The target is a thioredoxin-like fold domain-containing protein from Bacillales.

Target sequence: MNKNDLIEIFPSVVTNQTDCCDSDNNSEEGCCEESNQFFEESLELKEQLKEHFDKLVNVHLYNYELSMDRVLAQKKLSQLIQERGFGNISEDSVLRYVTPAVVVNGTLVSFATKPQMESVLKVLNK

Starting binder, a nanobody numbered straight along its chain: QVQLVESGGGLVQAGGSLRLACIASGRTSDLFAMAWFRQAPGKEREFVAAILWRRGYAYYGESVKGRFTISRDNAKNTVYLQMNRLKPEDTAVYFCAATDNSSLYLTGPGDYNFWGQGTQVTVSS

Backbone model:
């Protein structure tokens, strides 16, 4: 593997976990688990990459509480999805609809679905 | 494997409304997108609308934008197509489609792996 390889993980936008379970009748574990599961899948990929490659690749997990990460994610994902023909998704909406996403050396390898190690390996020829 | 079953088709007067449903069964956890296509006699299948399964983003064909709404209920594994202000040219067999492939552009029928049998929608003038 090239030590300069960069894997960027864009986790799902978690709007509000308590609002997810705001059912009048009962607490549905499925609603809250679905929101958490999307985000946890991004963390799982990061751990898989760390375990498989150790320090041979650079892995960046975006943190949307940091304004720079949020702005960069919006701009980068908007450009990448536009190249796929989704040019009608605005920068203001892209994190909601496109995450979780994985970018390997500038190439979008998955979006809006479970991040998978296999997709990363295909691009890195592994 | 994913199986798709459509319902809700029928005869309606121009200007009226219909709501189609498509129930998915089988390995639905791997779905990326679901869509509606339609086919009038003697024509190729035409893209109507698509929705990203897990994130809910919706796409529409130009001929139906503003009149049709696609939505999903993941708890029921169901996609709906609400069709308002129907016109005679909307007459067609409507097919539900699904794919587990996130590399497609969503509007081409060749990228969808799973198809329903279709439901007839007839709009009289």
């Amino acid at each position: 593997m090239n030590k300069n390889d960069l894997i960027e993980i864009f986790p799902s936008v978690v709007t509000n976990q308590t609002d997810c379970c705001d059912s009048d009748n009962n607490s549905e574990e499925g609603c809250c688990e679905e929101s958490n599961q999307f985000f946890e899948e991004s963390l799982e990929l990061k751990e898989q990459l760390k375990e498989h490659f150790d320090k041979l690749v650079n892995v960046h997990l975006y943190n949307y509480e940091l304004s720079m990460d949020r702005v960069l994610a919006q701009k980068k994902l908007s450009q990448l999805i536009q190249e796929r023909g989704f040019g009608n998704i605005s920068e203001d909406s892209v994190l909601r609809y496109v995450t979780p996403a994985v970018v390997v050396n500038g190439t979008l390898v998955s979006f809006a679905t479970k991040p998978q190690m296999e997709s990363v390996l295909k691009v890195l020829n592994k | 494997q994913v199986q798709l079953v459509e319902s809700g088709g029928g005869l309606v007067q121009a200007g009226g409304s219909l709501r189609l449903a498509c129930i998915a069964s089988g390995r639905t956890s791997d779905l990326f997108a679901m869509a509606w296509f339609r086919q009038a006699p003697g024509k190729e299948r035409e893209f109507v609308a698509a929705i990203l399964w897990r994130r809910g983003y919706a796409y529409y064909g130009e001929s139906v934008k503003g009149r049709f709404t696609i939505s999903r209920d993941n708890a029921k594994n169901t996609v709906y197509l609400q069709m308002n202000r129907l016109k005679p040219e909307d007459t067609a067999v409507y097919f539900c489609a699904a794919t587990d492939n996130s590399s497609l552009y969503l509007t081409g029928p060749g990228d969808y792996n799973f198809w329903g049998q279709g439901t007839q929608v007839t709009v009289s003038s």

The structures and binding effects discussed here are all computed, none is measured, and any of them may be mistaken.

Q: Explain how changing arginine 54 to lysine, tyrosine 57 to asparagine and tyrosine 59 to isoleucine, all in the binder's second binding loop (CDR2), affects binding to the target.

A: It is predicted to erode binding, so the starting design remains the best design so far. The modelling finds no reliable placement on the target for the binder before or after, so contacts cannot explain the drop. One possible factor is the loss of aromatic rings at 57 and 59, but the substitutions come together and none can be blamed alone.

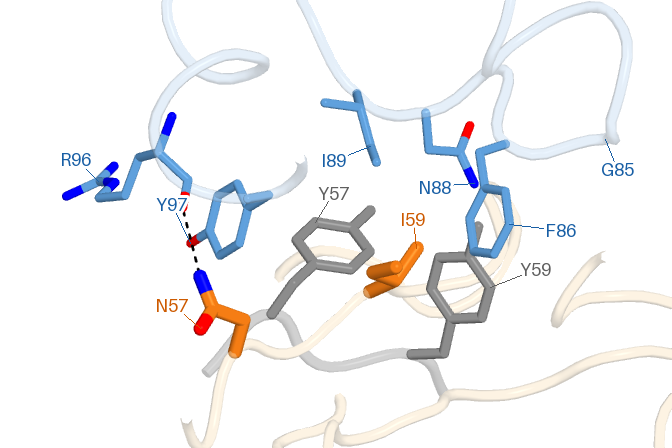
Tyrosine 57 to asparagine and tyrosine 59 to isoleucine, with the old side chains in gray, the new ones in orange and the target's Gly85, Phe86, Asn88, Ile89, Arg96 and Tyr97 in blue. Only one of the repeated predictions is pictured each time, with dashes for its possible hydrogen bonds; some don't hold up in repeat predictions, and the text doesn't count them.

Q: Does the variant with arginine 55 to glutamine in CDR2 and tyrosine 105 to phenylalanine in the third binding loop (CDR3) weaken or strengthen the binder's association with the target?

A: It weakens it, by prediction, and the starting design stays in place. Again there is no dependable placement to read contacts from. Glutamine lacks arginine's positive charge and phenylalanine lacks tyrosine's hydroxyl; either loss might matter, and this variant cannot separate them.

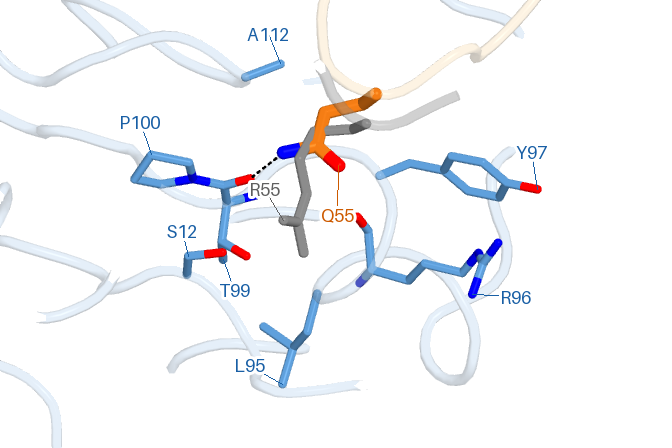
Arginine 55 to glutamine, shown with the target's Ser12, Leu95, Arg96, Tyr97, Thr99, Pro100 and Ala112.

Q: Claim: the variant with arginine 55 to leucine and tyrosine 59 to arginine, both in CDR2, is a better binder than the best design so far. Agree or disagree?

A: Disagree; it is expected to bind worse, and the starting design is kept. The contacts are too uncertain to give a cause. Leucine is greasy and uncharged where arginine was charged, which may hurt at 55, but the simultaneous change at 59 leaves the blame shared.

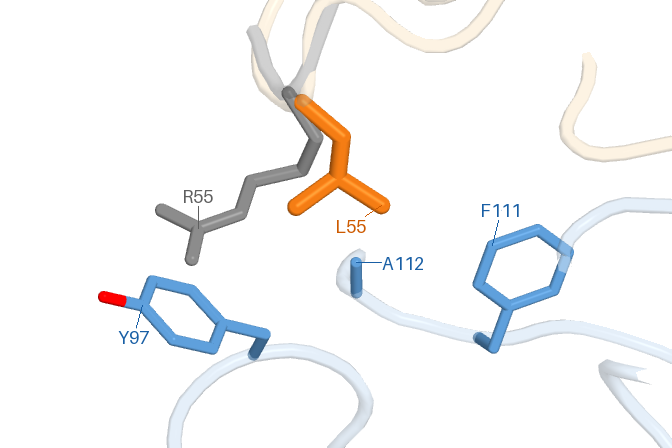
Arginine 55 to leucine, with the old binder laid onto the new pose, beside the target's Tyr97, Phe111 and Ala112.

Q: Explain how arginine 55 to glutamine, made as the only substitution, changes binding to the target.

A: It erodes binding, according to the prediction, and the best design so far is unchanged. Because nothing else differs, the loss belongs to this substitution. Glutamine is still polar, so the likely inference is that position 55 benefits from a positive charge, although no trustworthy contacts are available to confirm it.

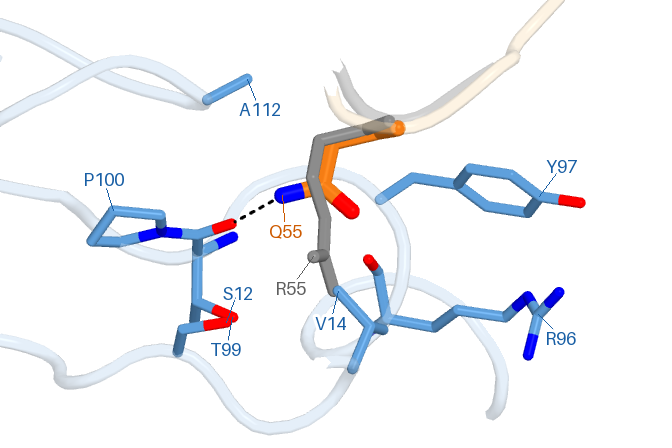
Arginine 55 to glutamine, shown with the target's Ser12, Val14, Arg96, Tyr97, Thr99, Pro100 and Ala112.

Q: Does the variant with arginine 54 to valine and glycine 56 to valine, on either side of Arg55 in CDR2, weaken or strengthen the association of the binder with the target?

A: The prediction is that it weakens it, so the starting design still leads. With no settled placement, the cause stays open. Valine removes the charge at 54 and adds bulk at 56, and either effect could contribute.

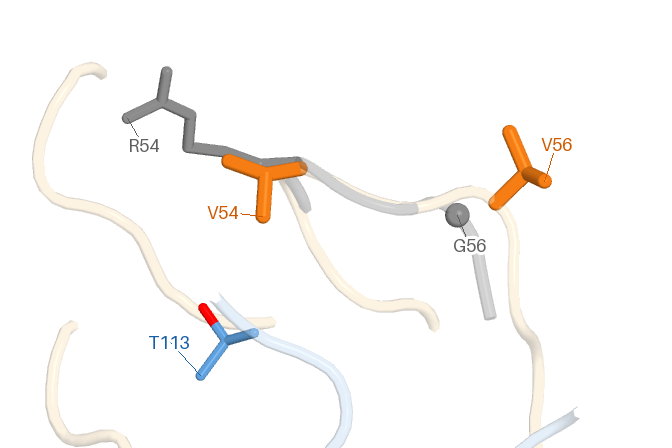
Arginine 54 to valine and glycine 56 to valine, with the old binder laid onto the new pose, beside the target's Thr113.

Q: Claim: the variant with arginine 54 to tyrosine in CDR2, plus leucine 104 to isoleucine and tyrosine 105 to serine in CDR3, is a better binder than the best design so far. Agree or disagree?

A: Disagree; its predicted binding is worse, and it is set aside. The model offers no firm contacts to compare. Position 54 once more loses its positive charge, a plausible handicap, but the CDR3 changes could equally be responsible.

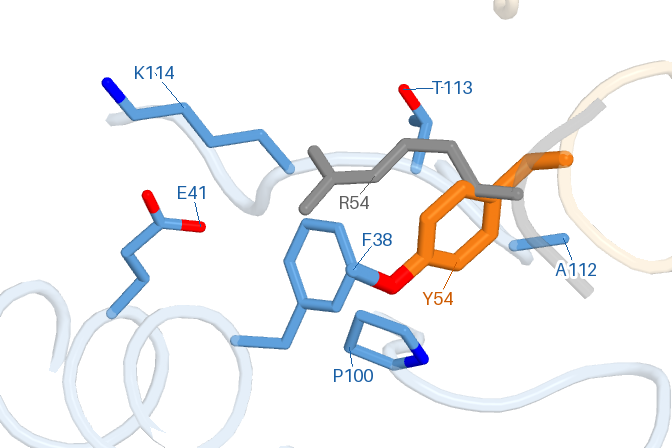
Arginine 54 to tyrosine, shown with the target's Phe38, Glu41, Pro100, Ala112, Thr113 and Lys114.

Q: Explain how tyrosine 57 to phenylalanine in CDR2 and tyrosine 105 to arginine in CDR3 change binding to the target.

A: Together they leave predicted binding about as it was, so neither is carried forward. Phenylalanine keeps tyrosine's aromatic ring and gives up only the hydroxyl, which may be why 57 tolerates it. Still, a small gain at one position could be hiding a small loss at the other, and the contacts are too unsure to tell.

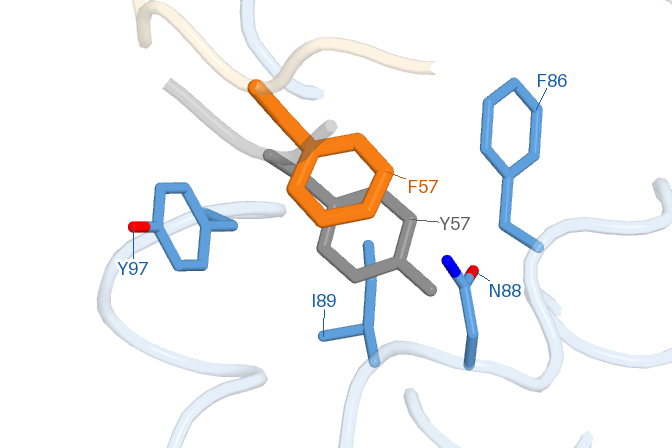
Tyrosine 57 to phenylalanine, shown with the target's Phe86, Asn88, Ile89 and Tyr97.

Q: Does the variant with arginine 55 to lysine in CDR2, and tyrosine 105 to arginine and leucine 106 to isoleucine in CDR3, weaken or strengthen the association of the binder with the target?

A: It strengthens it, by prediction, and becomes the best design so far. The model now shows a usable placement. The side chain of Lys55 hydrogen-bonds to the target's backbone at Val13, Arg96 and Thr99 and lies against Tyr97 and Ala112; Arg105 rests on the target's Arg84, and Ile106 on its Phe86. Lysine keeps the positive charge at 55 and suits a spot rich in backbone polar groups, but the gain belongs to the set.

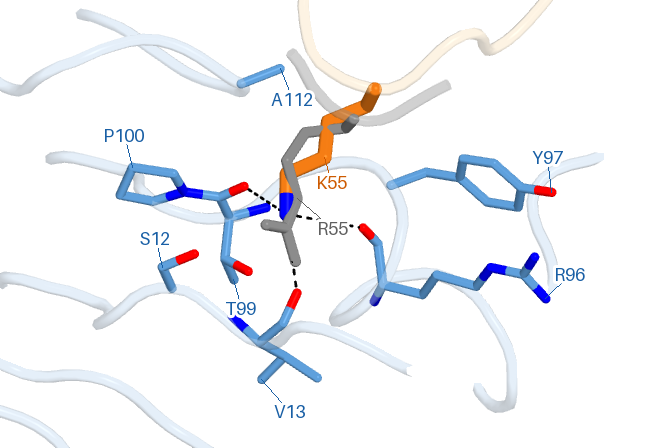
Arginine 55 to lysine, shown with the target's Ser12, Val13, Arg96, Tyr97, Thr99, Pro100 and Ala112.

Q: Claim: the variant with leucine 31 to isoleucine and phenylalanine 32 to histidine, both in the first binding loop (CDR1), is a better binder than the best design so far. Agree or disagree?

A: Agree; it is predicted to bind better, and both substitutions are kept. Phe32 lay against the target's Phe111 and Ala112. His32 still touches Phe111, adds Thr113, and its side chain hydrogen-bonds to the backbone of Phe111. A ring that is also polar plausibly fits this strand edge better than a purely greasy one. Residue 31 has no lasting target contact either way. Elsewhere contacts shift: Lys55 gains a hydrogen bond to Ser12 but loses the one to Val13.

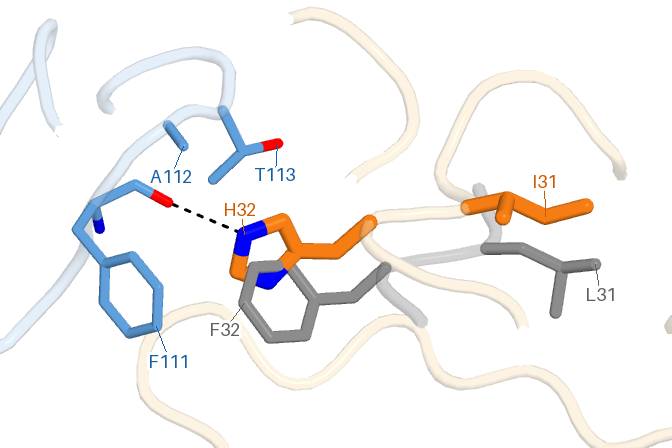
Phenylalanine 32 to histidine and leucine 31 to isoleucine, shown with the target's Phe111, Ala112 and Thr113.

Q: Explain how isoleucine 106 to tryptophan, a single substitution in CDR3, changes binding to the target.

A: It erodes predicted binding severely, so Ile106 stays. Ile106 pairs backbone to backbone with the target's Arg84 and nestles against Gly85 and Phe86. Trp106 keeps only the touch on Phe86, and the binder's Tyr59 and Ser102 also lose hydrogen bonds to the target. Tryptophan is probably too large here, pushing the neighboring contacts out of place.

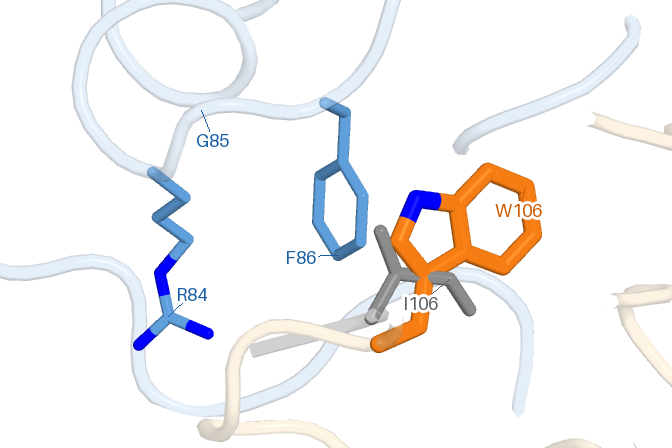
Isoleucine 106 to tryptophan, shown with the target's Arg84, Gly85 and Phe86.

Q: Does the variant with histidine 32 to phenylalanine in CDR1, and arginine 54 to tyrosine and lysine 55 to arginine in CDR2, weaken or strengthen the association of the binder with the target?

A: It weakens it greatly in the prediction, and the best design so far stands. Before the change, His32 bonds to the backbone of Phe111, Arg54 forms a salt bridge with the target's Glu41, and Lys55 bonds to Ser12 and to the backbone of Arg96 and Thr99. Afterwards the model has no reliable placement. Uncharged tyrosine cannot make that salt bridge, a likely part of the loss, though the shares of the three are unknown.

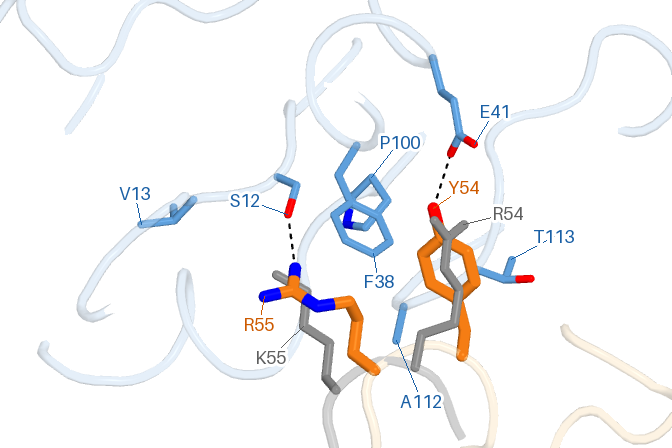
Lysine 55 to arginine and arginine 54 to tyrosine, shown with the target's Ser12, Val13, Phe38, Glu41, Pro100, Ala112 and Thr113.

Q: Claim: the variant with aspartate 30 to glycine in CDR1, and serine 102 to asparagine and serine 103 to arginine in CDR3, is a better binder than the best design so far. Agree or disagree?

A: Disagree; it is predicted to bind far worse and is dropped. Asp30 has no steady contact to lose. Ser102 sits by the target's strand, its side chain bonded to the backbone of Val109 and its own backbone paired with Phe111, while the backbone of Ser103 bonds to Arg84. None of this survives with confidence. Asparagine and arginine are both bulkier than serine, which may crowd the close fit, but the substitutions are not tested apart.

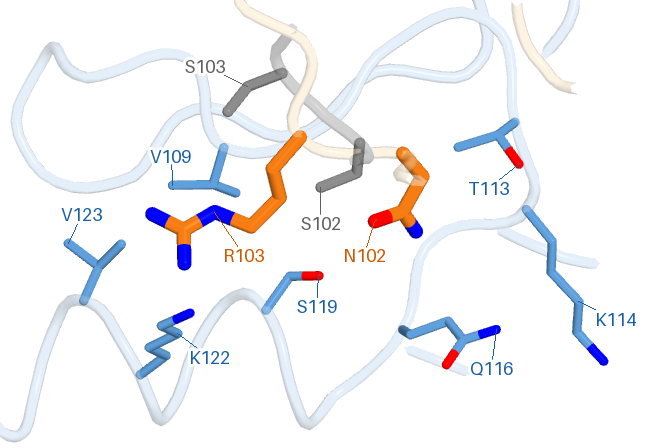
Serine 102 to asparagine and serine 103 to arginine, shown with the target's Val109, Thr113, Lys114, Gln116, Ser119, Lys122 and Val123.

Q: Explain how glycine 108 to serine, a lone substitution in CDR3, changes binding to the target.

A: It boosts binding, by prediction, and Ser108 joins the best design so far. The credit is its own, since nothing else changes. Yet neither glycine nor serine holds a steady contact with the target here, so the contacts do not explain the gain.

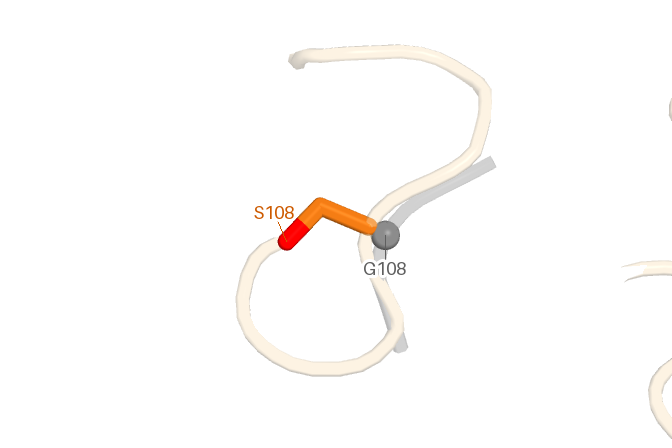
Glycine 108 to serine, with no target residue close enough to be drawn.

Q: Does the variant with leucine 52 to phenylalanine, a single substitution in CDR2, weaken or strengthen the association of the binder with the target?

A: It weakens it drastically, the model predicts, so Leu52 is retained. Leu52 lies against the target's Phe86 and Phe111. Phenylalanine is also greasy, so the problem is more likely its larger, flat ring than its polarity; the reliable placement is lost with it.

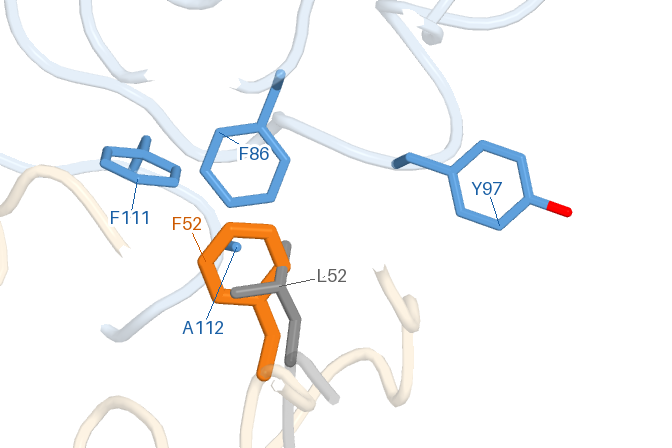
Leucine 52 to phenylalanine, shown with the target's Phe86, Tyr97, Phe111 and Ala112.

Q: Claim: the variant with lysine 55 to phenylalanine and tyrosine 59 to phenylalanine in CDR2, and serine 103 to methionine in CDR3, is a better binder than the best design so far. Agree or disagree?

A: Disagree; predicted binding is far worse, and the design before it is kept. Lys55 bonds to Ser12 and to the backbone of Arg96 and Thr99, and the side chain of Tyr59 bonds to the backbone of Gly85 and Gly87. Phenylalanine can make neither kind of hydrogen bond, a probable reason for the collapse, though methionine at 103 may add to it.

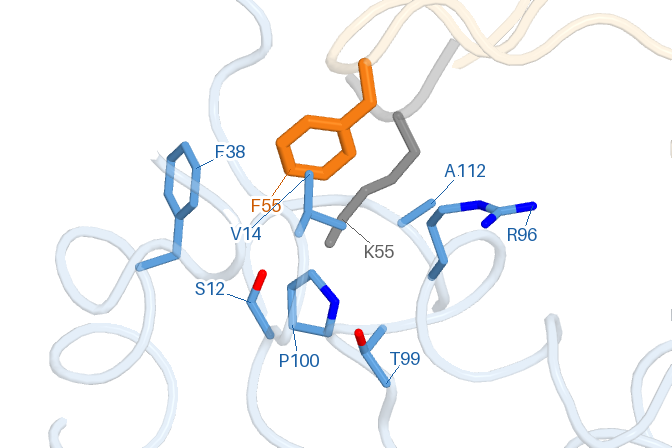
Lysine 55 to phenylalanine, shown with the target's Ser12, Val14, Phe38, Arg96, Thr99, Pro100 and Ala112.

Q: Which design is the overall best, and how does it differ from the start?

A: It is the variant that gained serine 108, which also carries Ile31, His32, Lys55, Arg105 and Ile106. Its predicted binding is far better than the start's, and its modelled interface is moderately confident.

Final binder sequence: QVQLVESGGGLVQAGGSLRLACIASGRTSDIHAMAWFRQAPGKEREFVAAILWRKGYAYYGESVKGRFTISRDNAKNTVYLQMNRLKPEDTAVYFCAATDNSSLRITSPGDYNFWGQGTQVTVSS

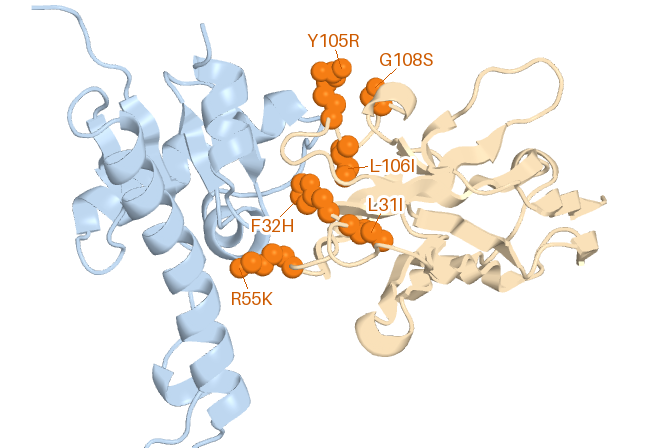
The whole final complex, with the target in pale blue, the binder in pale orange and the side chains that differ from the start as orange spheres.

Q: What does this target want from a binder?

A: The predictions favor a long, positively charged side chain at 55, reaching Ser12 and the backbone of Arg96 and Thr99. Glutamine alone hurts there, and leucine and phenylalanine appear only in losing sets; lysine's edge over arginine is never isolated. They also favor arginine at 54, facing Glu41, since lysine, valine and tyrosine all lose, though always in company.

Against the greasy patch around Phe86 and Phe111, they favor the mid-sized Leu52 and Ile106; a larger aromatic at either is a large loss by itself. Tyr59 seems to need both ring and hydroxyl, while Tyr57, near Phe86, Ile89 and Tyr97, may manage without its hydroxyl. Beside the target's strand, small serines at 102 and 103 look best, and a polar ring at 32 is promising, with those lessons resting on combined substitutions.

Arg105 deserves caution: it sits near the like-charged Arg84, and its own effect is unknown. Ser108 helps for reasons the contacts do not show. What to avoid, then, is extra bulk where the fit is close, and losing charge or hydrogen-bonding groups where the target offers polar partners.